The surface this nanobody covers combines a proline- and glutamate-containing loop near the target's N-terminus, part of a helix, and the loop that follows that helix. The target is a hotdog fold thioesterase from Alphaproteobacteria.

Target sequence: MAETLPFTLLPPEEGKVRLLATPEPRFCNLTNTIHGGWIMTMLDTAMALAAQTTLSSGEACPSHETTAKFVRPISIDSGVMHVTGHVVSRGRTVITLEGRIDDAQGRLHAHGTSTCLIVSRRP

Starting nanobody: EVQLVESGGGLVQPGRSLTLSCAASGFTVRRKWTGWYRQAPGKQRELVAAILGGVITEADSVKGRFTISRDNAKNSIYLQMNSLRPEDTALYYCAAQSGRFGELGYWGQGTQVTVSS

All structures and binding effects described here are computed predictions, not experimental findings. Residues are numbered sequentially along each chain, without an antibody numbering scheme.

At the start, the binder's CDR1 pairs Arg31 with target Glu14 in a salt bridge and lays Trp33 against target Pro11 and Pro12. CDR2 meets the helix and the N-terminal loop, which CDR3 also contacts. Each mutant is made from the best design so far, called the parent sequence.

## Mutant 1

Q: Does p.Arg30Ser compromise predicted binding relative to the parent sequence?

A: No, it roughly matches it. In CDR1, Arg30 only grazes target Ser56, and serine makes no lasting contact, so there is apparently little to lose. The parent sequence stays.

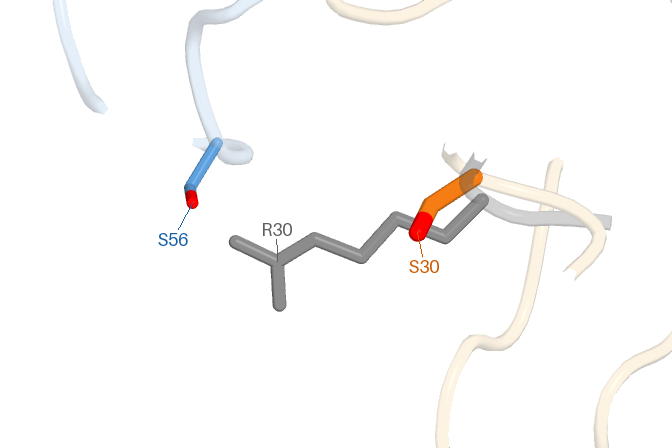
Replacement p.Arg30Ser near target Ser56, with the old side chain gray, the new one orange and target residues blue. These views use one predicted model apiece and draw its polar contacts as dashes; only those that persist from model to model count as bonds in the text.

## Mutant 2

Q: For the p.Gly54Asn mutant, what is the direction of any change in predicted binding?

A: Upward: modelled binding improves. Gly54 in CDR2 makes a backbone-to-backbone hydrogen bond with target Gln52. Asparagine keeps it, packs against target Gln52 and Leu55, and hydrogen-bonds to the backbone of target Ser56 and Glu59. Its amide probably suits the exposed backbone of this loop. Binder Arg100 also gains a salt bridge with target Glu13. This mutant becomes the parent sequence.

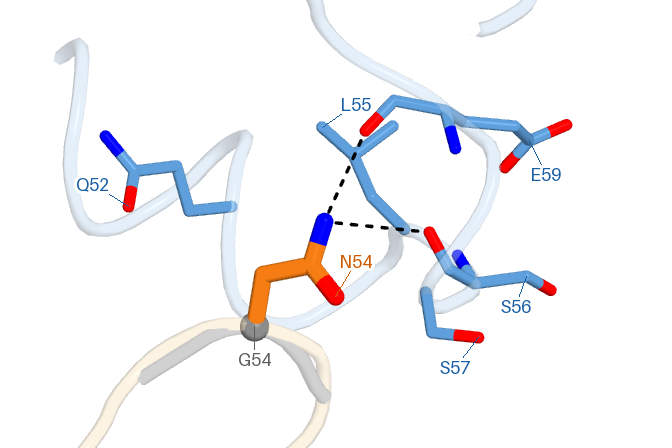
Replacement p.Gly54Asn with target Gln52, Leu55, Ser56 and Glu59.

## Mutant 3

Q: Relative to the parent sequence, would p.Asn54Gly with p.Phe101Tyr be expected to raise or lower binding?

A: Lower it, most likely. Glycine retains only the backbone bond to target Gln52. In CDR3, Tyr101 trades phenylalanine's packing against target Lys16 for a backbone hydrogen bond to target Glu13, while binder Arg100 loses its salt bridge and its proximity to Lys16. Given mutant 2, losing asparagine is a plausible cause, though tyrosine's own effect is unresolved. Neither replacement is kept.

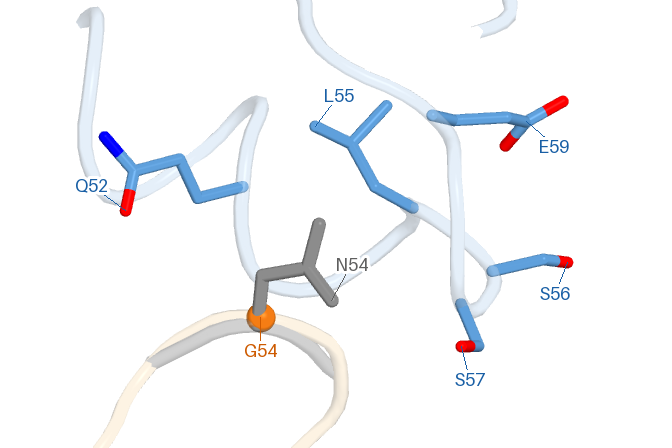
Replacement p.Asn54Gly with target Gln52, Leu55, Ser56 and Glu59.

## Mutant 4

Q: Do p.Arg30Tyr and p.Val55Trp together compromise predicted binding?

A: Yes, severely. In the parent sequence, binder Arg30 is peripheral, while Val55 in CDR2 nestles against Leu49, Gln52 and Thr53 of the target helix. The mutant cannot be placed reliably on the target. Tryptophan may be too bulky for that spot, but the two effects cannot be separated. Both replacements are dropped.

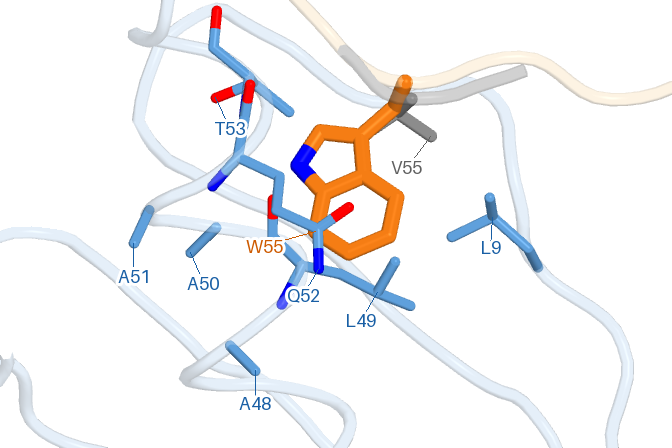
Replacement p.Val55Trp, overlaid on the parent's pose, with target Leu49, Gln52 and Thr53.

## Mutant 5

Q: For p.Gln97Leu with p.Arg100Ser, in which direction, if any, does predicted binding move?

A: Upward: the modelled interaction improves. In CDR3, Gln97 brushes target Pro11 and Pro12, and leucine adds only a light touch on Glu13. Ser100 gives up arginine's packing and salt bridge with target Glu13, but also removes a positive charge near target Lys16. Relief of repulsion may help, although the contacts do not clearly explain the gain. Both replacements enter the parent sequence.

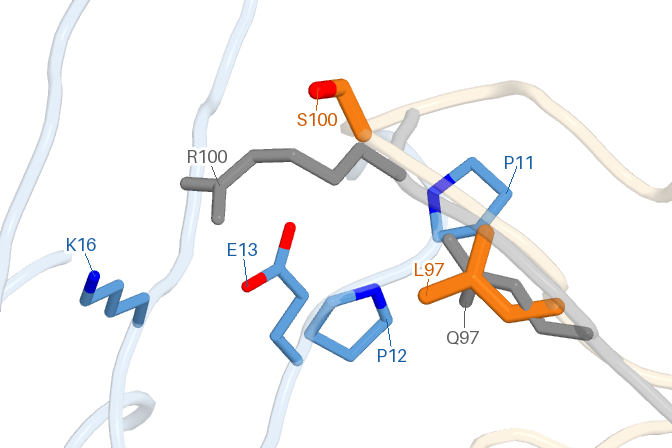
Replacements p.Gln97Leu and p.Arg100Ser with target Pro11, Pro12, Glu13 and Lys16.

## Mutant 6

Q: Would p.Val55Asn with p.Thr57Gln be expected to raise or lower binding?

A: Lower it, most likely by a wide margin. The parent's Val55 sits against the target helix, and its Thr57 just reaches target Leu9. With both replaced, no dependable binding position emerges. A polar amide may be a poor partner for target Leu49, though this pair alone cannot show which replacement is responsible. The parent sequence stands.

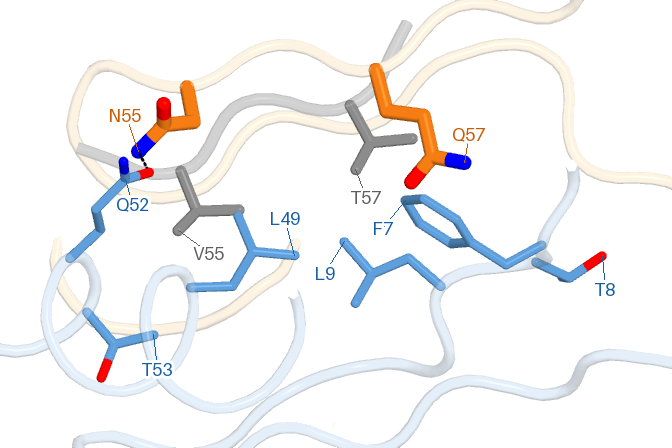
Replacements p.Val55Asn and p.Thr57Gln with target Leu9, Leu49, Gln52 and Thr53.

## Mutant 7

Q: Does p.Leu52Arg compromise predicted binding relative to the parent sequence?

A: Yes, greatly. Leu52 in CDR2 bridges two parts of the target, touching Pro12 and Glu13 in the loop and Thr53 in the helix. The arginine mutant has no convincing bound arrangement. A long, charged side chain probably fits this space poorly, even with a glutamate nearby. Leucine stays.

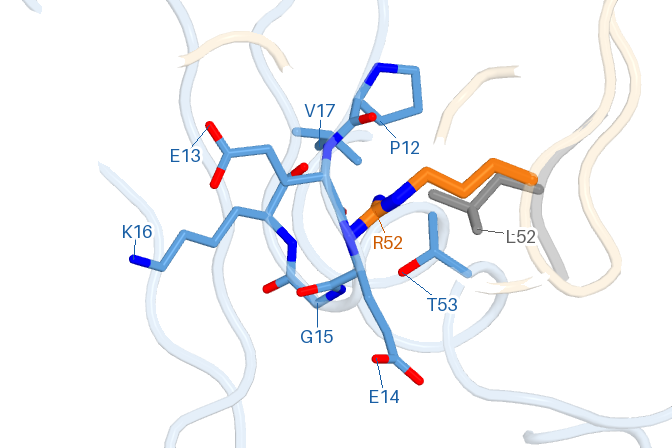
Replacement p.Leu52Arg, overlaid on the parent's pose, with target Pro12, Glu13 and Thr53.

## Mutant 8

Q: For p.Trp33Val, what is the direction of any change in predicted binding?

A: Downward: modelled binding deteriorates sharply. Binder Trp33 lies against target Pro11 and Pro12, and with valine the nanobody's placement becomes uncertain. Proline rings pack well on aromatic faces, so the likely problem is that a small, branched side chain offers no such surface. Tryptophan is retained.

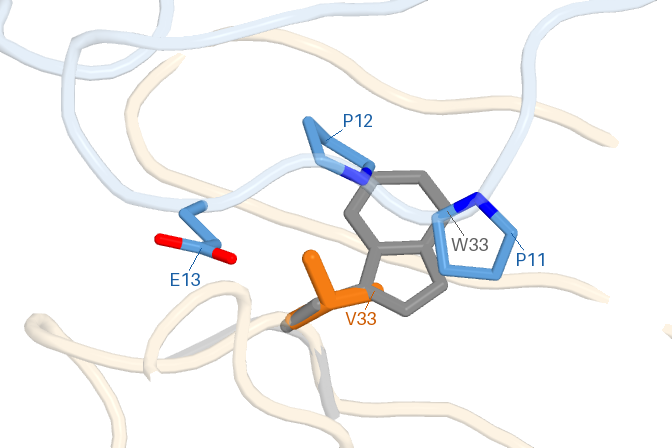
Replacement p.Trp33Val, overlaid on the parent's pose, with target Pro11, Pro12 and Glu13.

## Mutant 9

Q: Relative to the parent sequence, would p.Thr57Gln alone be expected to raise or lower binding?

A: Raise it, most likely. Where Thr57 in CDR2 only skims target Leu9, glutamine packs against it, presumably through its longer reach. This also points to p.Val55Asn as the damaging replacement in mutant 6. Gln57 joins the parent sequence.

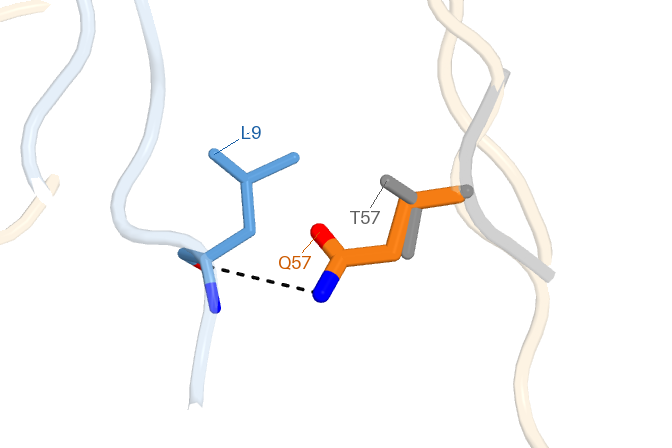
Replacement p.Thr57Gln with target Leu9.

## Mutant 10

Q: Does p.Val55Phe compromise predicted binding?

A: Yes, by a large margin. Phenylalanine still meets target Leu49 and Gln52, but loses valine's contact with Thr53 and touches Leu9 instead. Binder Leu97 gains packing against target Glu13. These shifts hardly explain so large a drop, but the ring may be too big to sit against the helix as valine does. Valine stays.

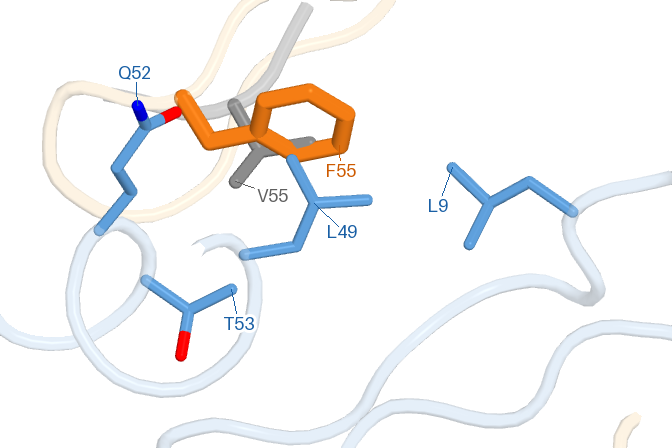
Replacement p.Val55Phe with target Leu9, Leu49, Gln52 and Thr53.

## Mutant 11

Q: For p.Phe101Gln, which way, if either, does predicted binding move?

A: There is no clear directional change. Phe101 in CDR3 now rests against target Leu10, whereas glutamine only brushes target Pro11, against which binder Leu97 gains packing. The ring's partners vary between designs, suggesting that it is not an essential anchor. The parent sequence is unchanged.

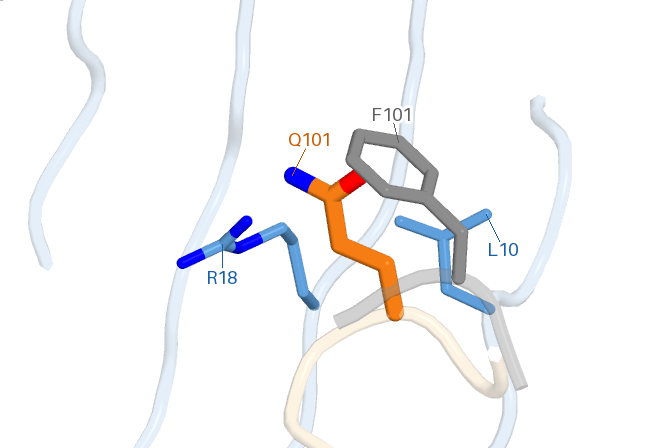
Replacement p.Phe101Gln with target Leu10 and Arg18.

## Mutant 12

Q: Would p.Thr28Pro be expected to raise or lower binding?

A: Neither; it would likely leave binding about the same. Neither threonine nor proline at this CDR1 position holds a contact with the target, and the loop seems to tolerate proline's restricted backbone. The replacement is not carried forward.

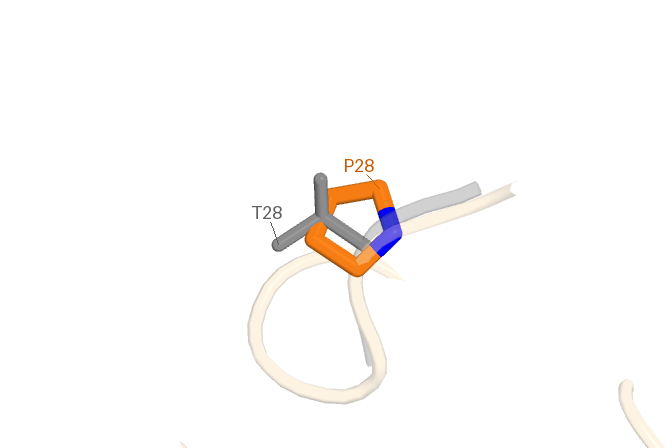
Replacement p.Thr28Pro, with no target residue close enough to draw.

## Mutant 13

Q: Do p.Val55Ile and p.Ser100Arg compromise predicted binding relative to the parent sequence?

A: Yes, they compromise it. Isoleucine keeps valine's contacts with target Leu49, Gln52 and Thr53. Binder Ser100 lightly touches target Leu10 and Arg18, while arginine presses against Arg18, bringing like charges together. Repulsion is a plausible cause, but isoleucine's extra bulk could also contribute. Neither is kept.

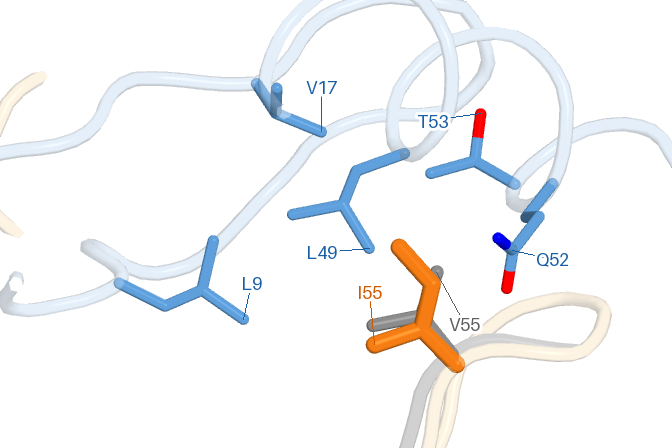
Replacement p.Val55Ile with target Leu49, Gln52 and Thr53.

## Mutant 14

Q: For p.Leu52His with p.Asn54Val, what is the direction of any change in predicted binding?

A: Steeply downward. The modelled complex is too uncertain to supply new contacts. Histidine is more polar than the leucine that meets target Pro12, Glu13 and Thr53, and valine lacks an amide for bonding to the backbone of target Ser56 and Glu59. Either change could matter, and both are discarded.

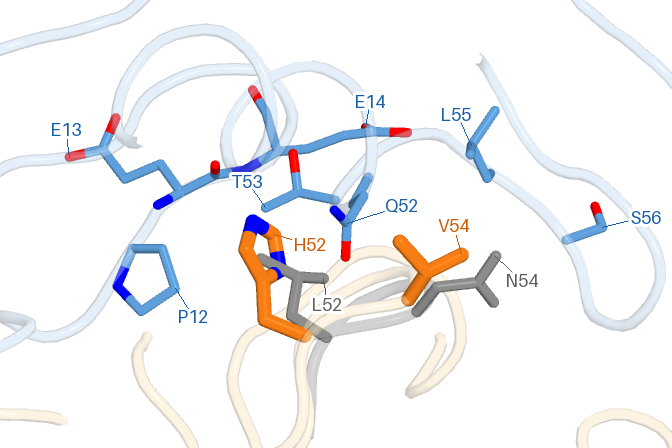
Replacements p.Leu52His and p.Asn54Val, overlaid on the parent's pose, with target Pro12, Gln52, Thr53 and Ser56.

## Mutant 15

Q: Would p.Leu52Asn with p.Gly53Met be expected to raise or lower binding?

A: Lower it, most likely by a great deal. No trustworthy placement is found. Asparagine puts a polar group where leucine spans the target's loop and helix. Binder Gly53 lies just within reach of target Gln52, Thr53 and Leu55, so methionine might crowd them. Their separate effects are unknown, and the parent sequence stands.

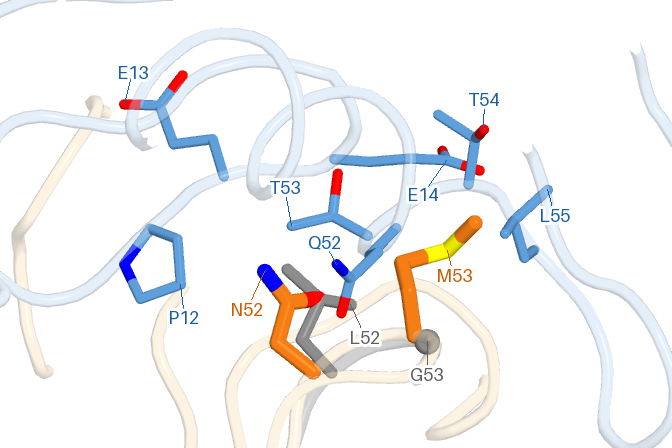
Replacements p.Leu52Asn and p.Gly53Met, overlaid on the parent's pose, with target Pro12, Gln52, Thr53 and Leu55.

## Mutant 16

Q: Does p.Trp33Tyr compromise predicted binding relative to the parent sequence?

A: No, it roughly matches it. Tyrosine covers target Pro11 and Pro12 as tryptophan does, suggesting that a smaller aromatic face suffices. Elsewhere, binder Leu97 gains packing with target Glu13, and binder Phe101 loses it with target Leu10. The parent sequence keeps tryptophan.

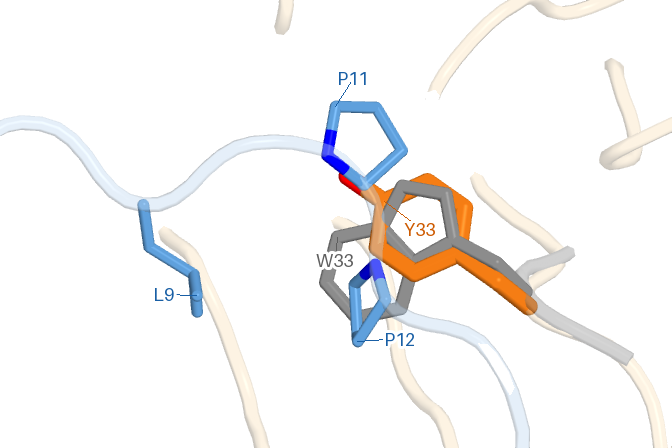
Replacement p.Trp33Tyr with target Leu9, Pro11 and Pro12.

## Mutant 17

Q: For p.Asn54Gln, in which direction, if any, does predicted binding shift?

A: There is no appreciable shift. Glutamine preserves the hydrogen bonds to the backbone of target Gln52 and Ser56, along with packing against Leu55. It loses the bond to target Glu59 and packs against Ser56 in place of Gln52. Either amide appears to serve this loop, and asparagine stays.

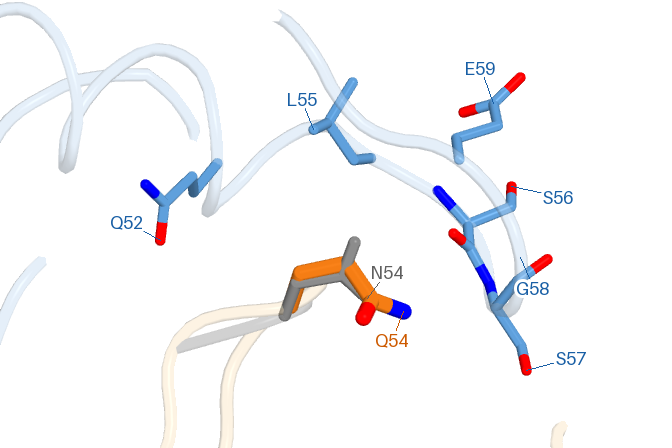
Replacement p.Asn54Gln with target Gln52, Leu55, Ser56 and Glu59.

## Mutant 18

Q: Relative to the parent sequence, would p.Leu52Ser be expected to raise or lower binding?

A: Lower it, most likely severely. The mutant finds no reliable seat on the target. Serine is probably too short and polar to reproduce leucine's packing against target Pro12, Glu13 and Thr53. Together with the arginine result, this suggests that both size and hydrophobicity matter. Leucine is retained.

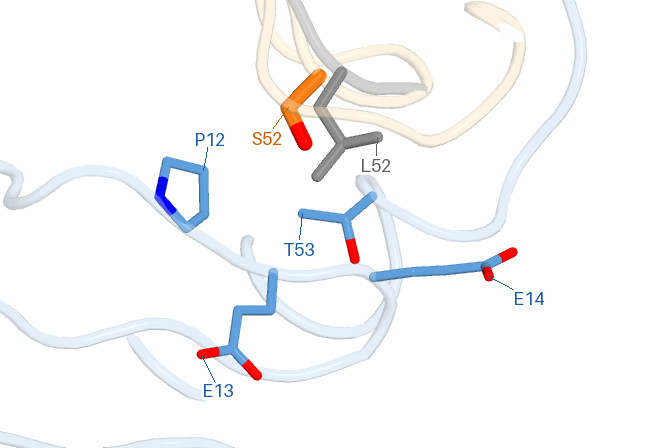
Replacement p.Leu52Ser, overlaid on the parent's pose, with target Pro12, Glu13 and Thr53.

## Mutant 19

Q: Does p.Trp33Leu compromise predicted binding?

A: Yes, heavily. With leucine replacing the ring that covers target Pro11 and Pro12, the bound arrangement is uncertain. Since valine also fares badly and tyrosine is tolerated, the prolines seem to need an aromatic face beyond mere hydrophobicity. The replacement is dropped.

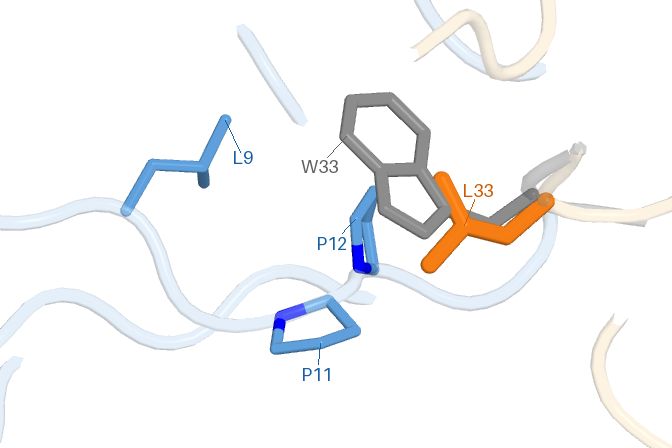
Replacement p.Trp33Leu, overlaid on the parent's pose, with target Leu9, Pro11 and Pro12.

## What this target wants

The best design overall is mutant 9, carrying p.Gly54Asn, p.Thr57Gln, p.Gln97Leu and p.Arg100Ser. Its predicted binding is far better than the starting nanobody's, and its interface is modelled with moderate confidence.

Final sequence: EVQLVESGGGLVQPGRSLTLSCAASGFTVRRKWTGWYRQAPGKQRELVAAILGNVIQEADSVKGRFTISRDNAKNSIYLQMNSLRPEDTALYYCAALSGSFGELGYWGQGTQVTVSS

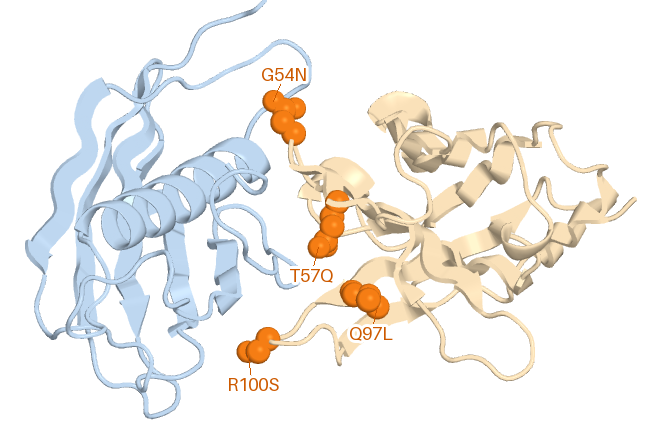
The whole final complex, with the target pale blue, the binder pale orange and side chains that differ from the start as orange spheres.

The predictions favor a binder built around an aromatic residue at 33 against the target's paired prolines, leucine at 52 between loop and helix, and compact, hydrophobic valine at 55 on the helix. Around these, they favor an amide at 54 to hydrogen-bond with the target backbone and glutamine at 57 to reach target Leu9. Leu97 and Ser100 in the binder are favored as a pair. Binder Arg31 keeps its salt bridge with target Glu14, although its importance is untested, while binder positions 28, 30 and 101 each tolerate the replacement tried there alone.

The predictions argue against aliphatic residues at binder position 33, polar or charged residues at 52, and bulky or, probably, polar residues at 55. More tentatively, they disfavor arginine at 100, where it can approach the target's positively charged Lys16 or Arg18.